Q: The target is the C2 domain of rat synaptotagmin-like protein 5: VTGEILLHISYCYKTGGLYIFVKNCRNLAIGDEKKQRTDAYVKSYLLPDKTRNNKRKTKIRTGTNPEFNETLKYTISHTQLETRTLQLSVWHYDRFGRNSFLGEVEIAFDSWNFENPCDEWF

The starting binder is a nanobody: QVQLQESGGGLVQAGGSLRLSCAASGNSISDEVMGWYRQAPGKEREFVAAIFPDDSTSYADSVKGRFTISRDNAKNTVYLQMNSLKPEDTAVYYCASLVNDYWGQGTQVTVSS

Predicted complex (target, then binder):
Amino acid sequence: VTGEILLHISYCYKTGGLYIFVKNCRNLAIGDEKKQRTDAYVKSYLLPDKTRNNKRKTKIRTGTNPEFNETLKYTISHTQLETRTLQLSVWHYDRFGRNSFLGEVEIAFDSWNFENPCDEWF
Amino acid sequence: QVQLQESGGGLVQAGGSLRLSCAASGNSISDEVMGWYRQAPGKEREFVAAIFPDDSTSYADSVKGRFTISRDNAKNTVYLQMNSLKPEDTAVYYCASLVNDYWGQGTQVTVSS
């Protein structure tokens, strides 16, 4: 796994909204060796739930330092959130459907501090 | 249906300030991730700032320290305070709901040298 991802994670206790702002990635690997390019997207699950309804994806952006600036949203109570782990995986899109894995971050919420959210590299 | 209407753009000298407003109608913005994007002629639209339901914020590196996003939920309005303006800030500025992908019509900001 190479590269980093810049995130802003916030939670609204009033509504149960978990917001994952996916800003950008840097230093991603080359996904298409022949064309020397990467067409990246980020896929999200709030583990352990891997059902289709728990999947979120960004749009596809070209480059090894892509900028997404997209927010992925989950609705979940704070009590349930404390048992969950956010899995963000970065993939290279291939138009023929065989996407390549570029990296992954897991963030456990069992002791996560939501009080002062900020942009953080992972 | 959410409708977003920007205002407050105009012509300003470099080093000056402007405050943009984005009035929302239809739905409350209190539970929305609201943001500002800008697009200069011939360039791709770029992210400027976002404000989250918990009032935390995120900024593009190019505007950190100069721009401040805020909101007034009672007026259903988002603001962008732009200080220390540079000619490079010249663009059409768009207000958006980032989760639901609603966009305003844009307001022109022109910064003269």

With each chain numbered sequentially, where do they meet?

A: Mostly on the target's strands, around its Y19 and F21, which the binder covers with its three CDR loops and some framework. All structures and binding effects here are computed predictions, not measurements.

Q: Mutations are always in the binder. D31 touches target T15 and Y19, S56 hydrogen-bonds to target H8, T57 grazes that histidine, and L98 rests on target F21. What would you anticipate from D31→L, S56→Y, T57→S and L98→Y?

A: A large predicted decline. No reliable pose emerges, so the cause stays open.

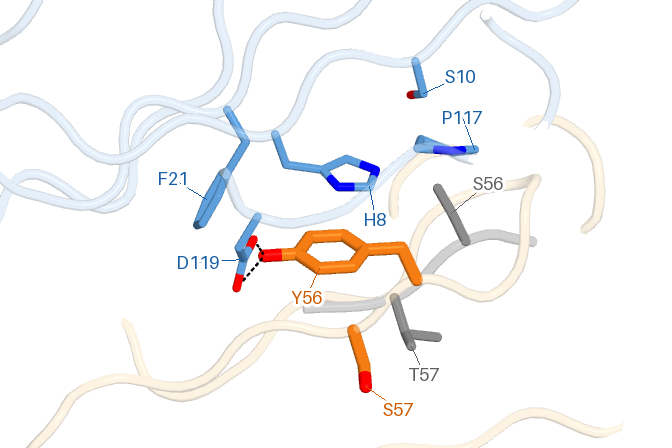
S56→Y and T57→S near target H8 and P117, with old side chains gray, new ones orange and target residues blue. Dashes in these pictures mark polar contacts in a single prediction; the text goes by what most predictions agree on, which may be fewer bonds.

Q: V33 lies against target Y19, and D54 skims target S10, Y11 and P117. True or false: D31→S, V33→I, D54→S and L98→I weaken binding.

A: True, predicted binding is far weaker, with no convincing placement. Isoleucine may crowd target Y19, but no mutation is isolated.

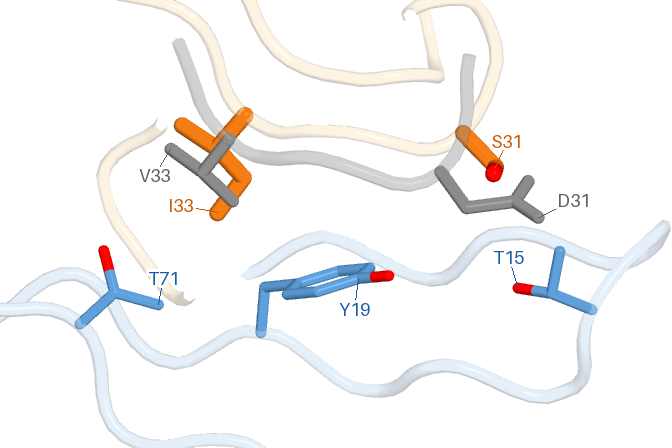
D31→S and V33→I near target T15, Y19 and T71.

Q: S56 also leans on target P117. Is D31→S with S56→K affinity-enhancing, affinity-reducing or neutral?

A: Strongly affinity-reducing, as modelled. S31 keeps the backbone hydrogen bond to target Y19 but leaves target T15, while K56 still touches target P117 but loses the bond to target H8. Either loss could matter.

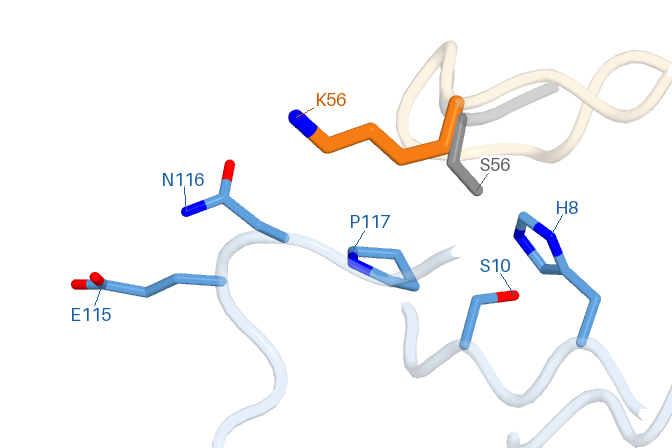
S56→K near target H8 and P117.

Q: F52, in CDR2, sits against target H8 and F21. How do F52→Y and T57→K affect the favorability of binding?

A: It falls steeply in the prediction. There is no trustworthy pose to explain why.

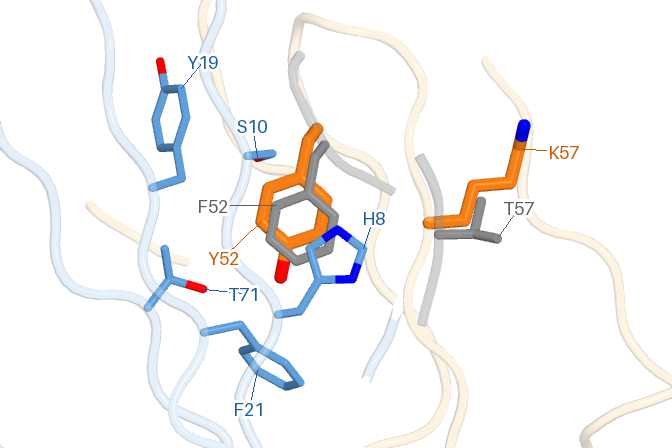
F52→Y and T57→K near target H8, Y19 and F21.

Q: P53 contacts target C12 and Y19, while S58 touches target F21 and hydrogen-bonds to target K23 and D119. What do you expect from F52→D, P53→Q, D54→G and S58→L?

A: A large computed decline, without a settled pose. Removing both nonpolar packing and serine's hydroxyl plausibly undermines CDR2's grip.

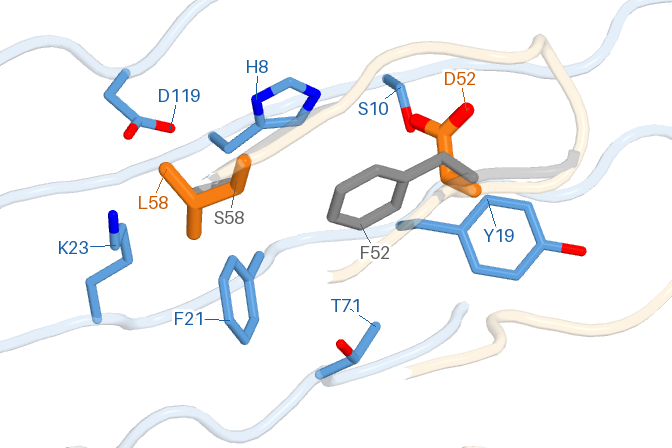
F52→D and S58→L, overlaid on the earlier pose, near target F21, K23 and D119.

Q: Y59 hydrogen-bonds through its backbone to target K23. True or false: Y59→F binds less well.

A: False; it is predicted to bind about as well. F59 keeps the bond, which needs no hydroxyl. The starting design stays the best so far.

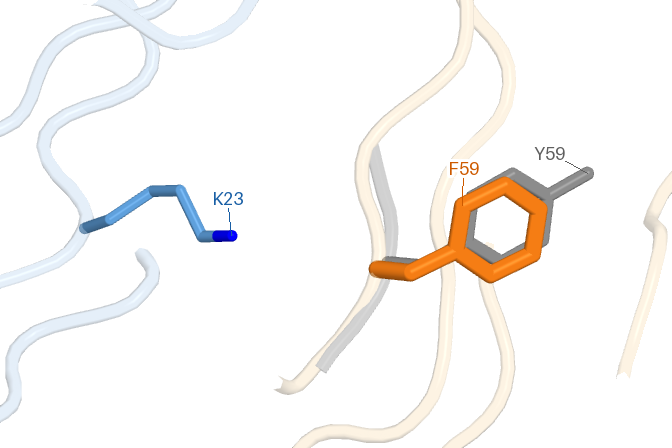
Y59→F beside target K23.

Q: How would you classify V33→A with F52→Y, at positions touching target Y19, H8 and F21?

A: Affinity-enhancing in the prediction, making this the best design so far. A33 still meets target Y19. Y52 lies against target H8, Y19 and T71, hydrogen-bonding to the threonine. Binder K64 gains a salt bridge to target D119, though it nears the like-charged target K23. Binder Y37 loses its bond to target N69, and binder L98 leaves target F21. The smaller alanine may let the surfaces settle differently.

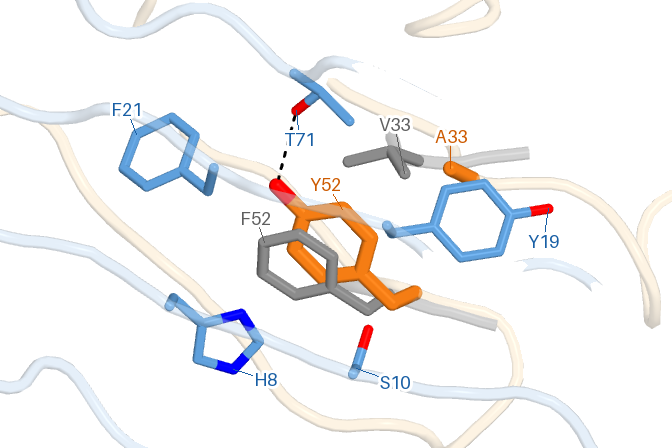
V33→A and F52→Y near target H8, Y19 and T71.

Q: How does reverting Y52→F, which removes the bond to target T71, affect favorability?

A: It is essentially unaffected, as computed. F52 touches target H8, Y19 and F21, and the binder's Y37 and L98 contacts return as its K64 bridge goes. This suggests A33 supplies much of the preceding gain. Y52 is retained.

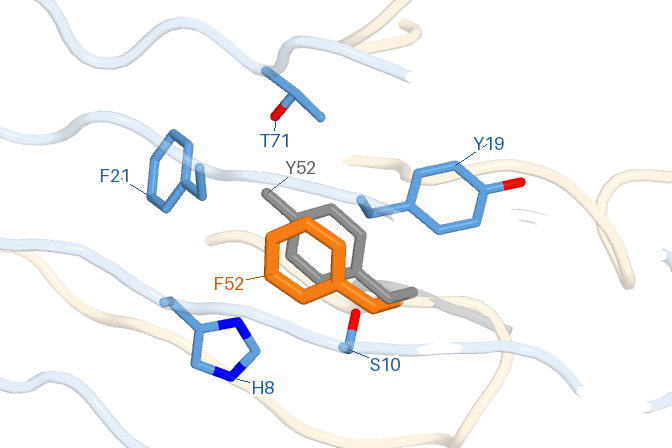
Y52→F near target Y19, F21 and T71.

Q: D54 only brushes the target, while S58 here meets target F21 and D119. What would you anticipate from D54→P and S58→N?

A: A large predicted decline. P54 reaches target C12, and N58 touches target H8 and F21 while bonding to target K23 and D119. These contacts don't explain the loss; proline might strain the loop.

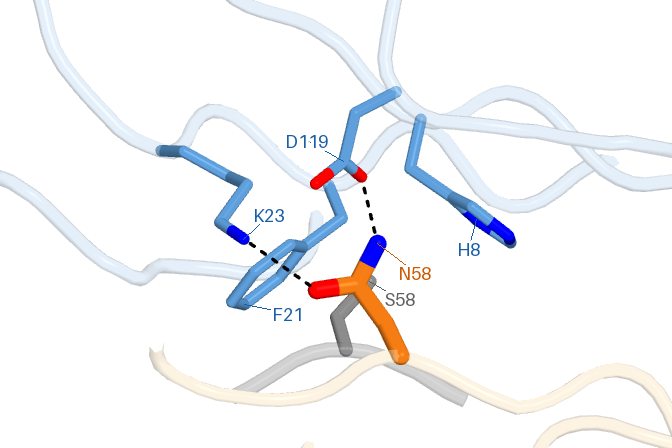
S58→N near target H8, F21, K23 and D119.

Q: Y52 and P53 both contact target Y19, while D54 and T57 are peripheral. True or false: Y52→W, P53→D, D54→A and T57→I weaken binding.

A: True, and severely in the prediction, which finds no dependable pose. Tryptophan may be too bulky, or aspartate too polar for proline's place.

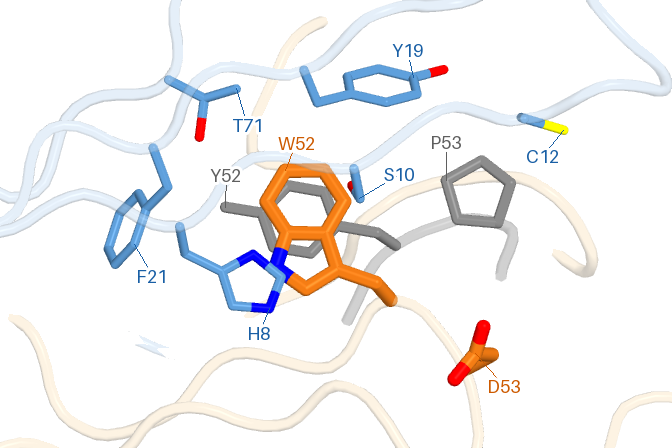
Y52→W and P53→D near target C12, Y19 and F21.

Q: D31 now forms a salt bridge with target K14, L98 touches target T71, and V99 touches target K73. How would you classify D31→I, Y52→L, L98→Q and V99→E?

A: Strongly affinity-reducing, as modelled, with placement uncertain. Losing a salt bridge, an aromatic ring and nonpolar CDR3 side chains could each contribute.

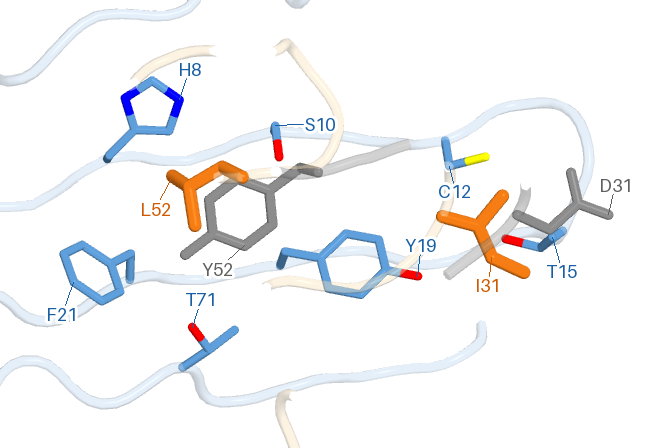
Y52→L and D31→I near target T15, Y19 and F21.

Q: Y52, S56 and T57 adjoin target H8, and Y59 bonds to target K23. How do Y52→F, S56→E, T57→S and Y59→E affect favorability?

A: Predicted favorability goes down. E59 keeps the backbone bond, but E56 merely touches target H8, which bonds to binder D54 instead, and the binder's K64 bridge disappears. Since Y52→F alone is neutral, the added acids are suspects, perhaps repelled by target D119.

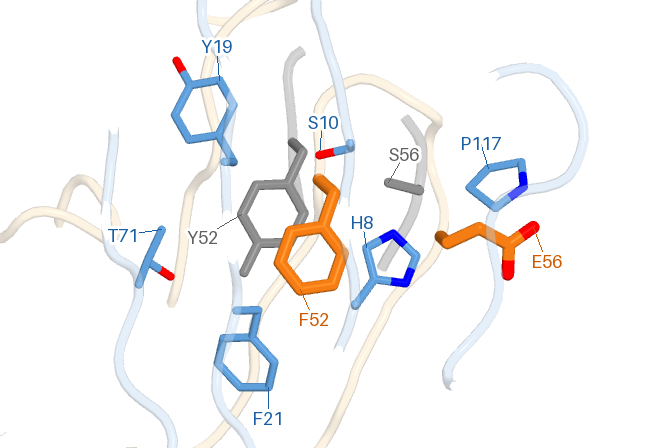
Y52→F and S56→E near target H8, F21 and P117.

Q: D101, in CDR3, has no lasting target contact. What do you expect from D101→G?

A: A predicted improvement, so G101 joins A33 and Y52. Glycine makes no steady contact either, but binder Y37 regains its bond to the backbone of target N69. The effect is probably indirect, through loop shape or reduced negative charge.

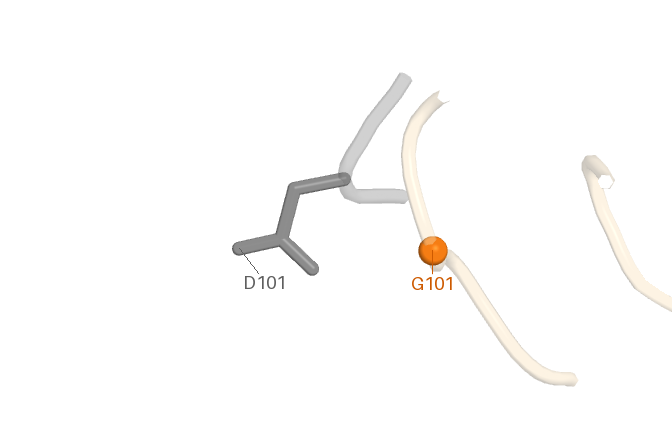
D101→G, with no target residue near enough to draw.

Q: A33 rests on target Y19, and S58 now contacts target H8, F21, K23 and D119. True or false: A33→L with S58→R binds less well than the best design so far.

A: True; it is predicted to bind far less well and finds no clear pose. Both mutations add bulk where room seems scarce.

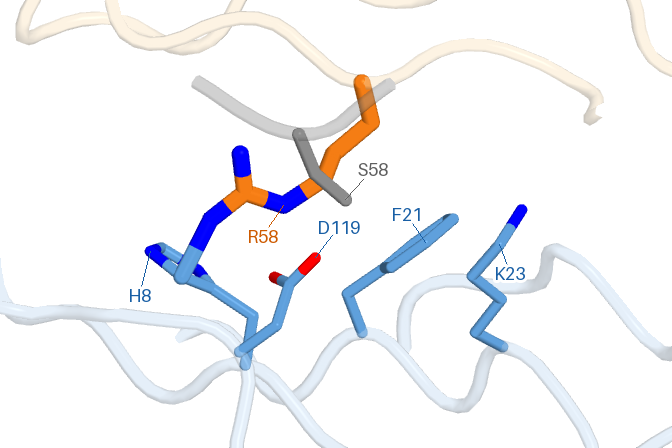
S58→R near target H8, F21, K23 and D119.

Q: L98 now only grazes target T71. How would you classify L98→T?

A: Strongly affinity-reducing in the prediction. T98 grazes the same residue, but binder Y37 loses its bond, and binder S58 loses hold of target H8 and K23. Leucine may support the binding surface indirectly.

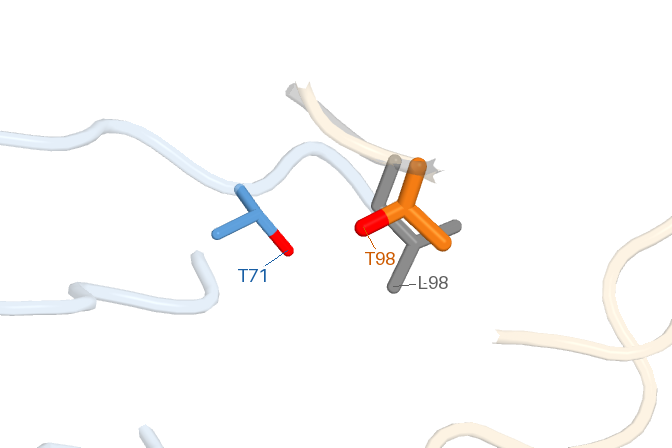
L98→T beside target T71.

Q: D31, Y52 and P53 all contact target Y19, while N100 has no steady partner. How do D31→T, Y52→F, P53→F and N100→P affect favorability?

A: It drops sharply, as computed. F53 spreads over target S10, Y11, C12 and Y19, but T31 lacks the bond to target Y19, F52 lacks the one to target T71, and the binder's K64 bridge goes. Removing one proline and adding another may also distort the loops.

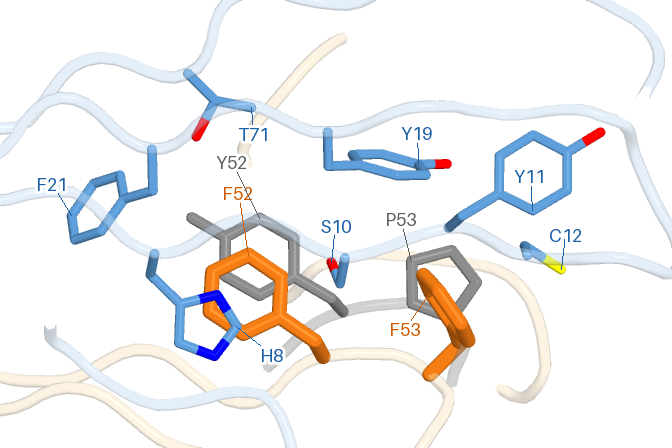
Y52→F and P53→F near target S10, Y11, C12 and Y19.

Q: Y52 bonds to target T71, and Y59 to target K23. What would you anticipate from Y52→F with Y59→V?

A: A predicted decline. V59 keeps the backbone bond, but F52 leaves target T71 and the binder's K64 bridge is lost. Phenylalanine is tolerated at each position in earlier designs, so the missing ring at 59 is the likelier cause.

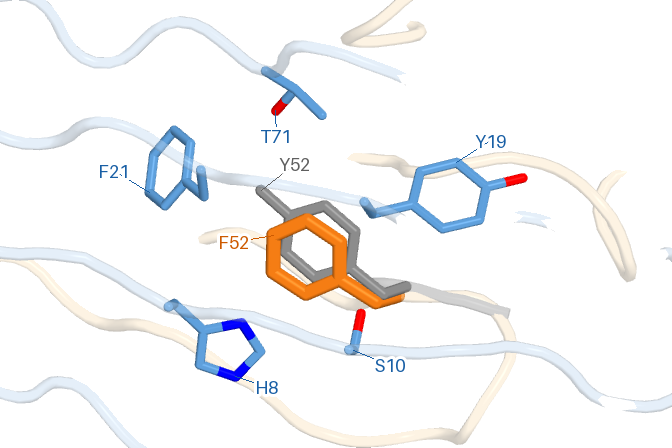
Y52→F near target H8, Y19, F21 and T71.

Q: S30 and D55 have no steady target contact, and D54 and T57 only glancing ones. True or false: S30→A, D54→A, D55→G and T57→K weaken binding.

A: False; predicted binding improves, and all four are kept. A54 brushes target Y11 and C12, and K57 grazes target H8, so contacts explain little. A less negative CDR2 may suit the region around target D119, or glycine may ease the turn. D54→A and T57→K also occur in poorly faring mutants, so context matters.

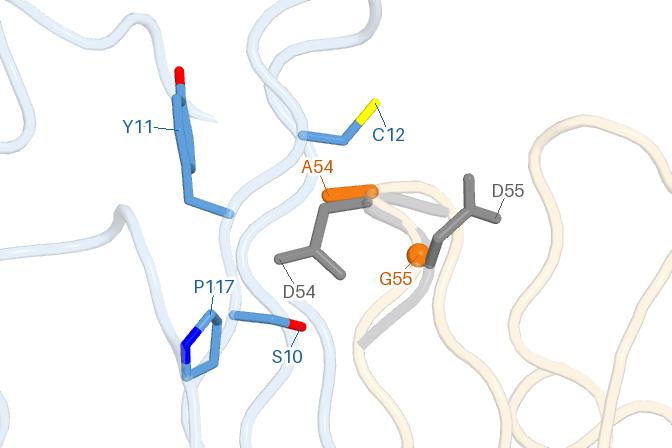
D54→A and D55→G near target S10, Y11, C12 and P117.

Q: Which design is best overall?

A: The one carrying S30→A, V33→A, F52→Y, D54→A, D55→G, T57→K and D101→G. It has a confidently modelled interface and is predicted to bind far better than the start: QVQLQESGGGLVQAGGSLRLSCAASGNSIADEAMGWYRQAPGKEREFVAAIYPAGSKSYADSVKGRFTISRDNAKNTVYLQMNSLKPEDTAVYYCASLVNGYWGQGTQVTVSS

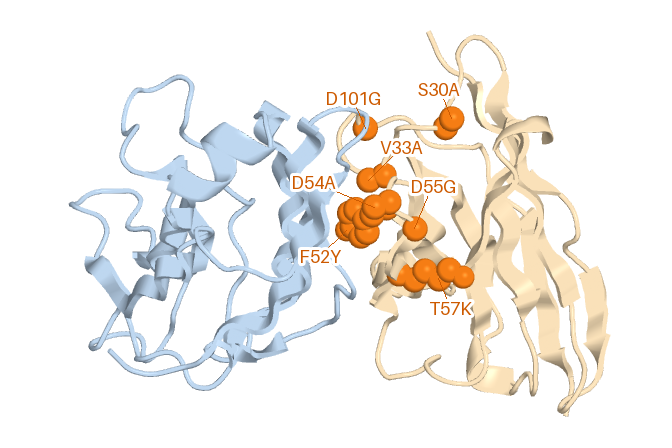
The final complex, with the target pale blue, the binder pale orange and changed side chains as orange spheres.

Q: What does this target want from a binder?

A: The predictions favor covering target Y19 and F21 with the binder's small A33, P53, framework F47, and tyrosine or phenylalanine at 52. Around these, the binder's small polar S56 and S58 bond to target H8, K23 and D119, its acidic D31 pairs with target K14, and its nonpolar V99 lies on target Y19, T71 and K73. Framework Y37, E44 and K64 add polar links to target N69, R61 and D119, respectively.

They also favor binder features with little direct side-chain contact: leucine at 98, a ring at 59, glycine at 101 and, as a group, the mutations that leave CDR2 less acidic. They disfavor threonine at 98 and, on evidence from combined mutations only, replacing D31 or P53 or adding bulk at 33, 56 or 58.